The starting design was a 67-residue, three-helix minibinder directed at the bacteriophage Gp15 protein from Ruminococcus, of which the sequence below may be a single domain.

Target sequence: MINLLFDPLPECVQVDGADYPVATDFRDWIAFADLILDPGISQQDKVAAAMQWYPDARPPDATKALRALKWFFTAEPLLTGRQQRRMGGRPTRPVLSYSQDAAYILGAFRQCYGIDLIRIDHLHYWEFRSLMQALPEDCPLKKRMAYRAADPTRIRNDAERDRVRRIQAEIAIEYECDDEEIADAFL

Starting design: EEEDEDDEDDEELFDDLAENDEAAAAMIEYVRELKRRARNGEASSEEAALAAITLRLYIIFNYFYFF

A model of the two together, with the target as the first chain:
Amino acid sequence: MINLLFDPLPECVQVDGADYPVATDFRDWIAFADLILDPGISQQDKVAAAMQWYPDARPPDATKALRALKWFFTAEPLLTGRQQRRMGGRPTRPVLSYSQDAAYILGAFRQCYGIDLIRIDHLHYWEFRSLMQALPEDCPLKKRMAYRAADPTRIRNDAERDRVRRIQAEIAIEYECDDEEIADAFL
Amino acid sequence: EEEDEDDEDDEELFDDLAENDEAAAAMIEYVRELKRRARNGEASSEEAALAAITLRLYIIFNYFYFF
């Protein structure tokens, strides 16, 4: 169990009893998320690129190295018991894309914390996640996330259900560039 | 140390994801094929494990919000 008020934020992962430094800045882990989500990168290439999140030598066992990055990326010690149970249950709808929601994230941090994420020198990824979680539910970013998370089939009022579905369609997380669309453009 | 990381037995979950997420469908099929080949000695079990972890990363981030 970690206590963010007293315990230092991790700068390493531990594999087989040894510590391995990892990237810690939130921008590095946003790039990691984009790597994992990019449908244009093969799984083999994603794994190879992920090893760059070790700035020094990485763990020799690639599987353990990638599991350690997963541990850091998910910030497992920060997850509440409720959040951990959700990860063991049924998936929700996709709610956040760092790349597509970047302007909303920048605006939220400026408005709520006075933090300029573009100019800040360093912000530990786990602190960034904690600040994301602490954002007011009524800020534009959190409203987008709440609409994406909603299940319209649970809304009994027809007009409200249709409104929510329309909003969800407008703000849906888009996965990029269909190779078939590119190929068609060259026919 | 791999006690619960790769619960790839959630076939109903994977079928649901594959219907609505083209990238997930491709990743799931790749993992299934690598696991099948690894069982037959035609692919490395390490490569299958790496693919499964990558798929789990994708699922966790996209479908299990934890803001």
């Amino acid at each position: 169990m970690i206590n963010l008020l007293f315990d230092p934020l991790p700068e390493c992962v531990q594999v087989d009893g040894a510590d391995y430094p990892v990237a810690t800045d939130f921008r590095d882990w946003i790039a990691f998320a984009d790597l994992i989500l990019d449908p244009g990168i093969s799984q083999q290439d994603k794994v190879a690129a992920a090893m760059q999140w070790y700035p020094d030598a990485r763990p020799p066992d690639a599987t353990k190295a990638l599991r350690a990055l997963k541990w850091f990326f998910t910030a497992e010690p920060l997850l509440t018991g409720r959040q951990q149970r959700r990860m063991g249950g049924r998936p929700t709808r996709p709610v956040l894309s760092y790349s597509q929601d970047a302007a909303y994230i920048l605006g939220a941090f400026r408005q709520c914390y006075g933090i300029d994420l573009i100019r800040i020198d360093h912000l530990h990824y786990w602190e960034f996640r904690s600040l994301m979680q602490a954002l007011p539910e009524d800020c534009p970013l959190k409203k987008r996330m709440a609409y994406r998370a909603a299940d319209p089939t649970r809304i009994r009022n027809d007009a409200e259900r249709d409104r929510v579905r329309r909003i969800q369609a407008e703000i849906a997380i888009e996965y990029e560039c269909d190779d078939e669309e590119i190929a068609d453009a060259f026919l | 140390e791999e006690e619960d990381e790769d619960d790839e037995d959630d076939e109903e979950l994977f079928d649901d994801l594959a219907e609505n997420d083209e990238a997930a469908a491709a990743m799931i099929e790749y993992v299934r094929e690598l696991k099948r080949r690894a069982r037959n000695g035609e692919a490395s079990s390490e490569e299958a494990a790496l693919a499964a972890i990558t798929l789990r990363l994708y699922i966790i981030f996209n479908y299990f919000y934890f803001f």

All structures and binding outcomes were computed with a model, and none was measured.

The binder met the target mainly through its third helix. Binder residues L50, I53, L57, Y58 and F61 lay along a largely hydrophobic face of the target that included F32, A33, I36, L37, V47, L66 and F73. Near the end of that helix, Y63 and F64 met the target segment running from R86 to P94, and the tail residues F66 and F67 extended beyond it. From the first helix, L13 rested on target P91 and D16 formed a salt bridge with target R90, while Y30 in the second helix lay against target Q43. Each step made one mutation in the binder and compared the result with the best design so far.

Step 1 assessed Y63->Q, and the verdict was a large predicted loss. The tyrosine, near the end of the third helix, had lain against target P91 and P94, with backbone hydrogen bonding to target T92. Glutamine kept P91 and reached M87 but lost both P94 and the bonds to T92. Aromatic rings stack well against proline, so the ring had probably held this target loop in a way that a flexible amide could not. The mutation was not kept.

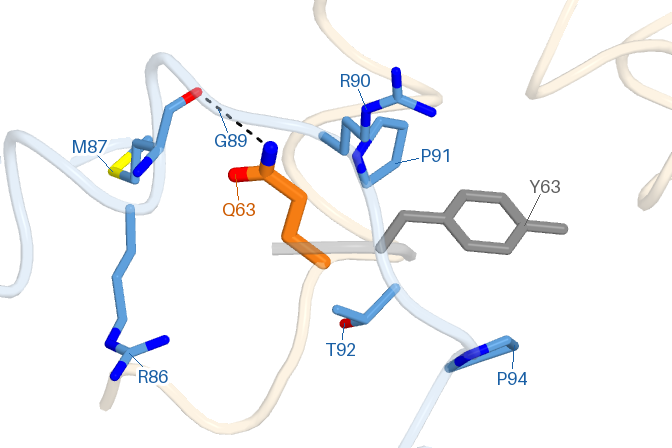
Y63->Q beside target P91, T92 and P94, with the old side chain in gray, the new one in orange and target residues in blue. The close-ups each come from a single predicted structure, whose polar contacts are dashed; the text counts only contacts that most of the models share.

Under F61->E in step 2, predicted binding was far worse. The phenylalanine had projected from the third helix into a patch formed by target A33, L37, F73 and Y98. Glutamate only grazed L37, P94 and V95, and the binder moved on the target, giving up the contact between its Y30 and target Q43. New salt bridges from binder D6 and D10 to target K70 did not compensate. The likely cause was the exchange of a well-fitted ring for a charge that is costly to bury among nonpolar groups.

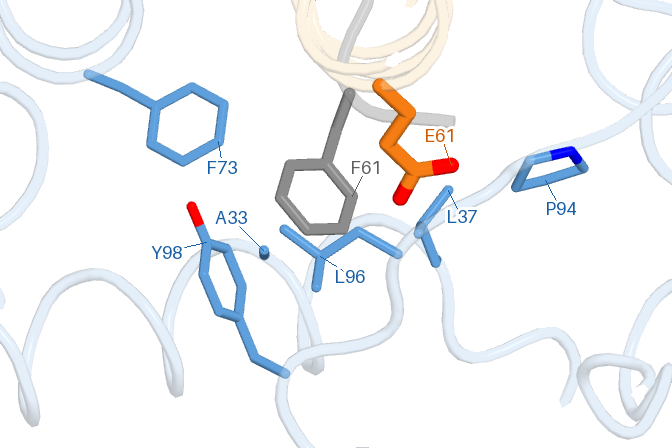
F61->E with target A33, L37, F73 and Y98.

With D21->N in step 3, the binder was predicted to rank below the best design so far. The aspartate, in the loop between the first two helices, had made no lasting contact with the target, and asparagine only brushed target D179. Elsewhere, binder A23 and L55 picked up target D179 and F186, while Y30 left target Q43. The contacts at position 21 itself did not explain the decline.

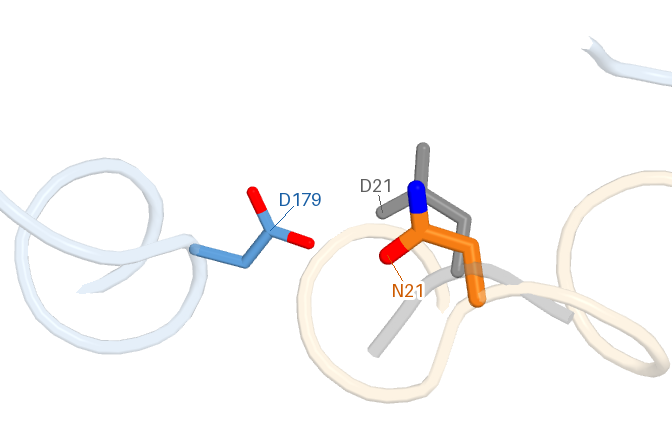
D21->N near target D179, with the old binder superimposed on the new pose.

In step 4, the F64->G variant's predicted affinity fell below that of the best design so far. The phenylalanine at the end of the third helix had covered target R86, M87, G89, R90 and P91, whereas glycine held none of them. Binder I60 also lost target T74. Removing the side chain probably left this surface uncovered, and the flexibility of glycine may have loosened the end of the helix.

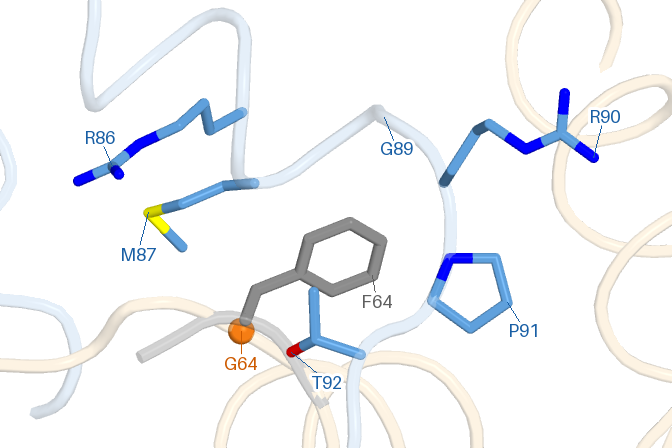
F64->G with target R86, M87, G89, R90 and P91.

Judged against the best design so far, F66->L in step 5 conferred essentially no change in predicted binding. The phenylalanine, in the binder's tail, had touched target L79. Leucine preserved that contact and added Q83 and a backbone hydrogen bond to target R129, while binder F67 gained target R129 and lost M145. The tail appeared to trade one set of contacts for another of similar value, and F66 was retained.

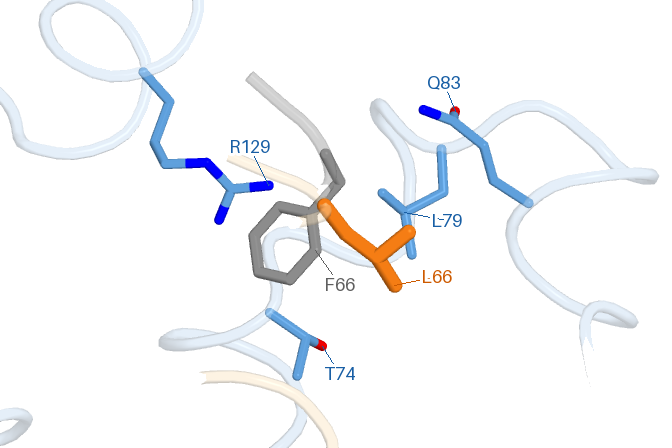
F66->L with target T74, L79, Q83 and R129.

Once A23->E was in the sequence, in step 6, predicted affinity was about the same. Alanine in the second helix had been only just within reach of target P39, and the longer glutamate settled against it. The carboxylate formed no salt bridge or hydrogen bond with the target, and the extra packing alone seemed to be worth little. The starting design remained the reference.

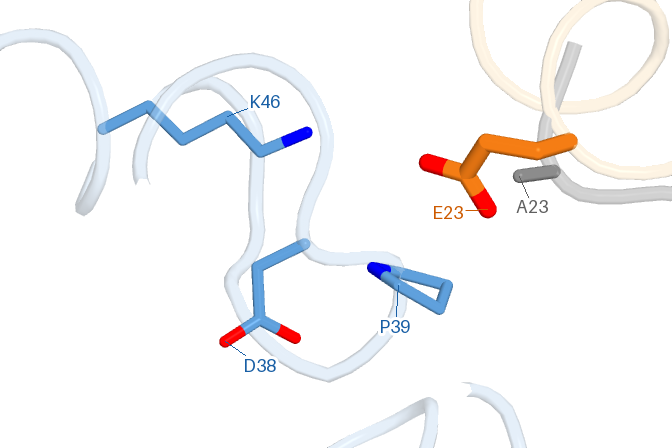
A23->E with target D38, P39 and K46.

Step 7 assessed Y65->F, and the predicted effect was neutral. The tyrosine, just past the third helix, had made only glancing contact with target V95. Without the hydroxyl, the ring lay against target R129, although binder F67 lost target M145. The hydroxyl thus appeared dispensable, but removing it gave no advantage and the mutation was not kept.

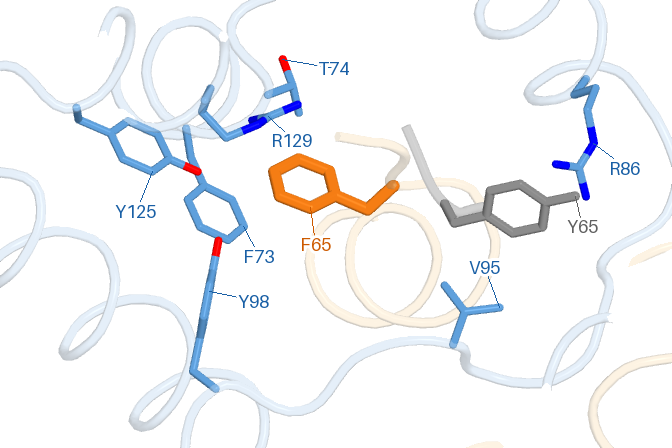
Y65->F with target V95, Y125 and R129.

Under R56->Y in step 8, predicted binding was worse. The arginine, midway along the third helix, had lain alongside target K70. Tyrosine contacted both K70 and T74, but the binder was repositioned: L50 lost target A62, Y30 lost target Q43, and D6 came close to the similarly charged target E76. The rigid ring may have fitted less easily than the flexible arginine, gaining a local contact at the expense of others.

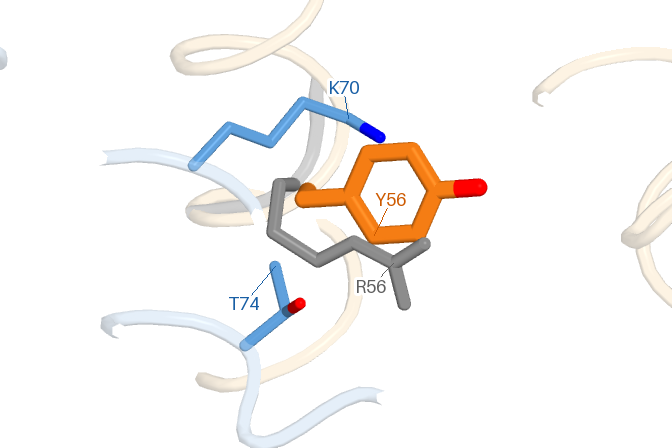
R56->Y with target K70 and T74, with the old binder superimposed on the new pose.

With E46->D in step 9, the binder was predicted to rank alongside the best design so far. The glutamate near the start of the third helix had sat close to target D61, a potentially repulsive pairing. The shorter aspartate no longer made that approach and only skimmed target T63, while binder A51 gained a backbone hydrogen bond to target Q43. The nearby negative charges had apparently cost little, and E46 was retained.

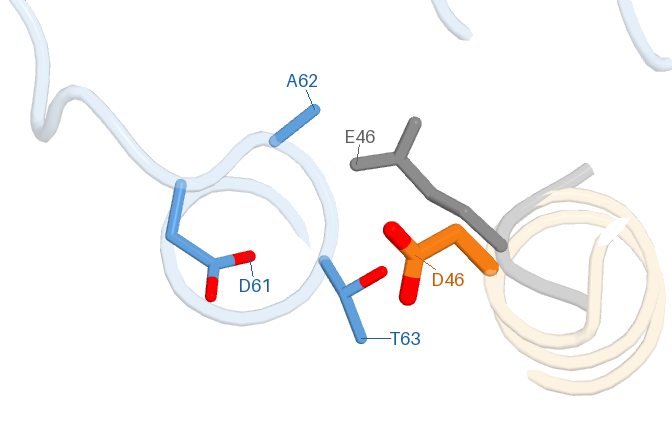
E46->D with target D61, A62 and T63.

In step 10, the F67->R variant's predicted affinity stayed level with that of the best design so far. The terminal phenylalanine had contacted target Q133, K142 and M145, with a backbone hydrogen bond to Q133. Arginine lay elsewhere, loosely near target T92, P94 and V95. Because these contacts could be surrendered without penalty, the last residue was probably mobile and contributed little. The mutation was not carried forward.

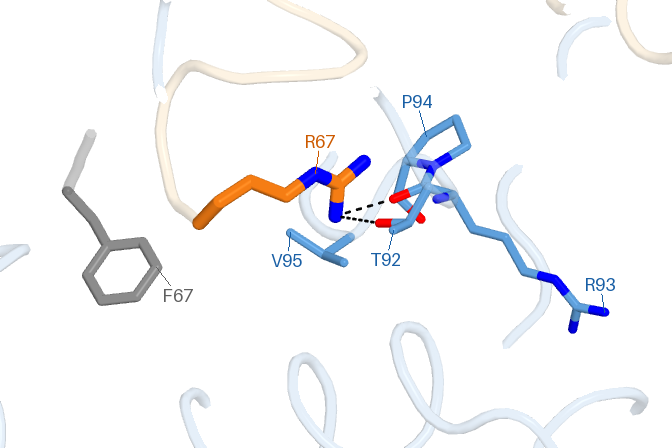
F67->R with target T92, R93, P94 and V95, with the old binder superimposed on the new pose.

Judged against the best design so far, L50->F in step 11 conferred greatly diminished predicted binding. The leucine, early in the third helix, had fitted among target V47, A62, T63 and L66. Phenylalanine kept V47, A62 and T63 but lost L66. Binder Y30 exchanged target Q43 for L187, and binder D21 approached the negatively charged target D179. Since both side chains are hydrophobic, the likely problem was shape, with the ring too bulky to sit as deeply as leucine.

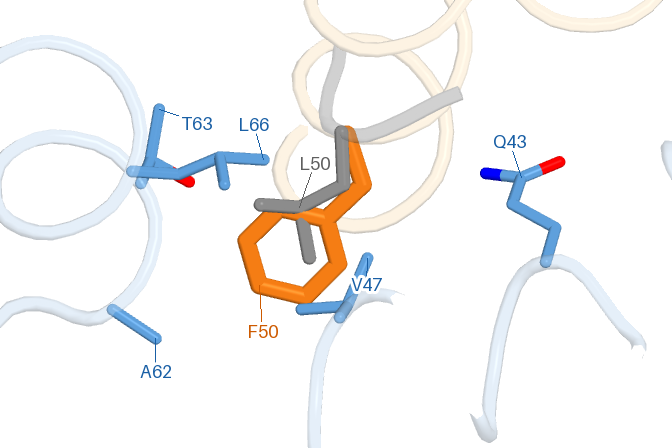
L50->F with target V47, A62, T63 and L66.

Once F66->Y was in the sequence, in step 12, predicted affinity was essentially unchanged. The tail phenylalanine's contact with target L79 disappeared, tyrosine found no stable partner, and binder F67 lost target M145. Together with the leucine variant, this suggested that position 66 had little influence in this background. F66 again stayed in place.

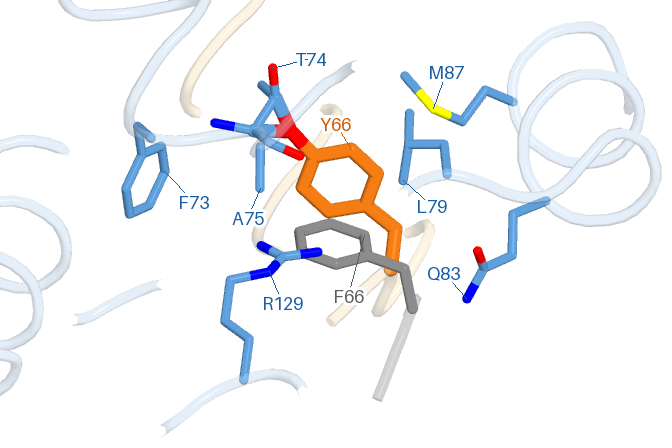
F66->Y with target L79, Q83 and R129.

Step 13 assessed E46->M, and the prediction was a large loss. Methionine removed the charge next to target D61 but made only marginal contact with target A62 and T63. Binder L50 lost target A62, and Y30 moved from target Q43 to L187. The local contacts did not account for so large an effect. Because aspartate had been tolerated, an acidic residue may have helped to stabilize the start of the third helix, where negative charge complements the helix dipole.

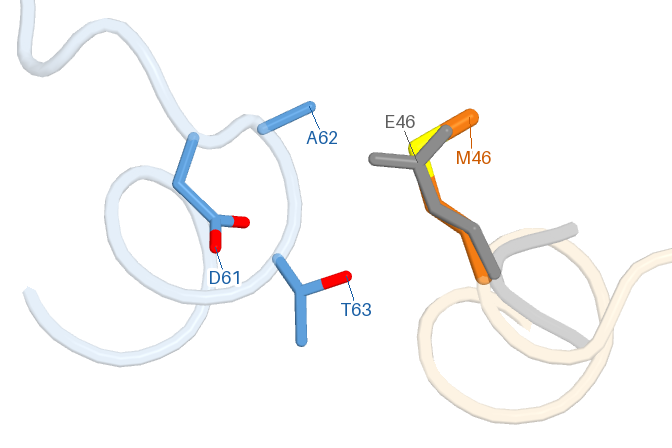
E46->M with target D61, A62 and T63.

Under Y65->L in step 14, predicted binding was better. Where tyrosine had merely brushed target V95, leucine rested against target T74 and R129. Its neighbors also rearranged: binder Y63 gained target R93 and F66 gained target L96 and M145, while I60 lost T74 and F67 lost M145. Phenylalanine had also reached R129 without benefit, so the gain probably came from the smaller, branched side chain fitting against T74 and letting the tail settle differently. This variant became the best design so far, and later steps carried L65.

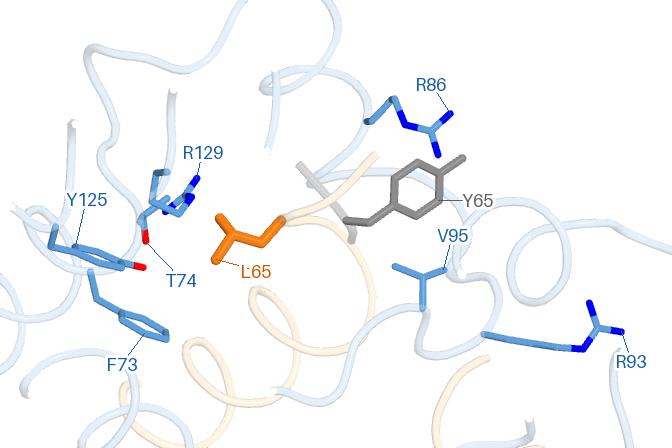
Y65->L with target T74, V95 and R129.

With T54->L in step 15, the binder was predicted to rank about level with the best design so far. Threonine in the third helix had sat loosely near target I36, Q43, V47 and L66. Leucine made firmer contact with Q43, K46, V47 and L66, and binder N62 gained a hydrogen bond to target Y175 as F67 lost target A149. There appeared to be room for the larger side chain, but filling it brought no net benefit, and T54 was retained.

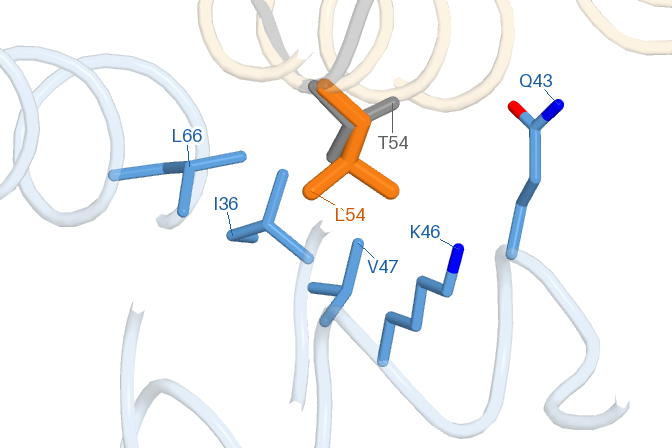
T54->L with target I36, Q43, K46, V47 and L66.

In step 16, the F64->V variant's predicted affinity remained close to that of the best design so far. Valine kept the phenylalanine's contacts with target R86 and M87, lost G89 and P91, and added Q83. Binder I60 gained target K70 and T74, and binder E12 formed a salt bridge with target R90. Set beside the glycine result, which predated L65, this suggested that the position needed some nonpolar bulk but not necessarily a ring. The mutation was not kept.

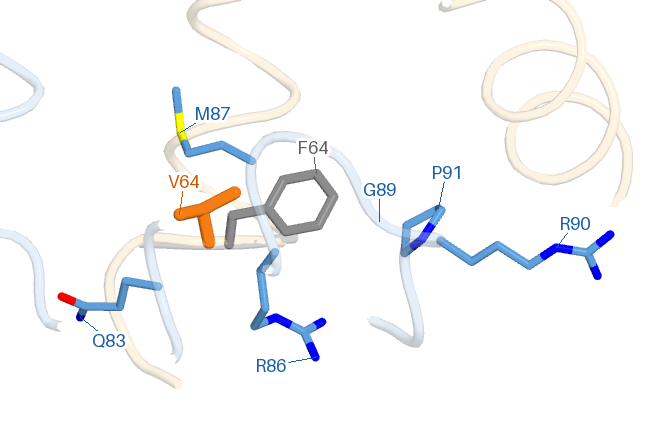
F64->V with target Q83, R86, M87 and P91.

Judged against the best design so far, A23->Q in step 17 conferred improved predicted binding. In this background, the alanine in the second helix had no consistent contact with the target. Glutamine lay against target P39 and formed a hydrogen bond to the backbone of target L37. Glutamate had also reached P39 without benefit, but unlike glutamate, an amide can donate a hydrogen bond to a backbone carbonyl. That bond was therefore the likely source of the gain, although the two were tested in different backgrounds. The mutation was kept.

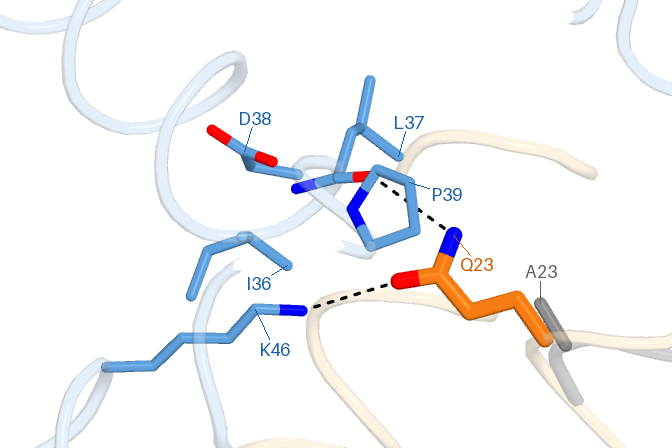
A23->Q with target L37, D38 and P39.

The best design overall carried Y65->L and A23->Q. It was predicted to bind better than the starting design, and its interface was modelled with confidence.

Final design: EEEDEDDEDDEELFDDLAENDEQAAAMIEYVRELKRRARNGEASSEEAALAAITLRLYIIFNYFLFF

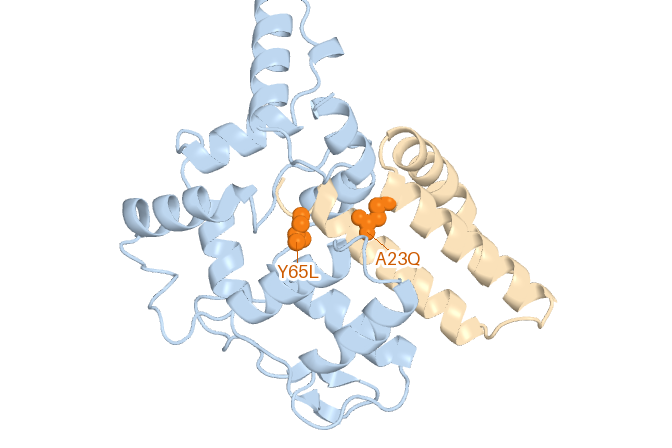
The final complex, with the target in pale blue, the binder in pale orange and the side chains that differ from the start as orange spheres.

For this target, the predictions favored a helix presenting well-fitted hydrophobic side chains. The main anchors were leucine at binder position 50 among target V47, A62, T63 and L66, phenylalanine at 61 against target A33, L37, F73 and Y98, and tyrosine at 63 against target P91 and P94. Binder I53 and L57 lay along the same face but were not varied. Position 64 favored a nonpolar side chain over target R86 and M87, with either phenylalanine or valine serving. At the edges, the preferred residues were leucine at 65, against target T74 and R129, and glutamine at 23, within hydrogen-bonding reach of the target L37 backbone. Positions 54, 66 and 67 tolerated the replacements tried.

The predictions disfavored a bulky ring at 50 or 56, a negative charge at 61, glutamine in place of the ring at 63, and glycine at 64. They also favored keeping acidic residues at 21 and 46, although contacts with the target did not explain why. Most of the weaker variants lost the contact between binder Y30 and target Q43, and several picked up new ones between target D179 and L187. Extra contacts therefore did not by themselves mean better predicted binding, and the favored mutations were those that improved the fit at the edges while leaving the third helix seated.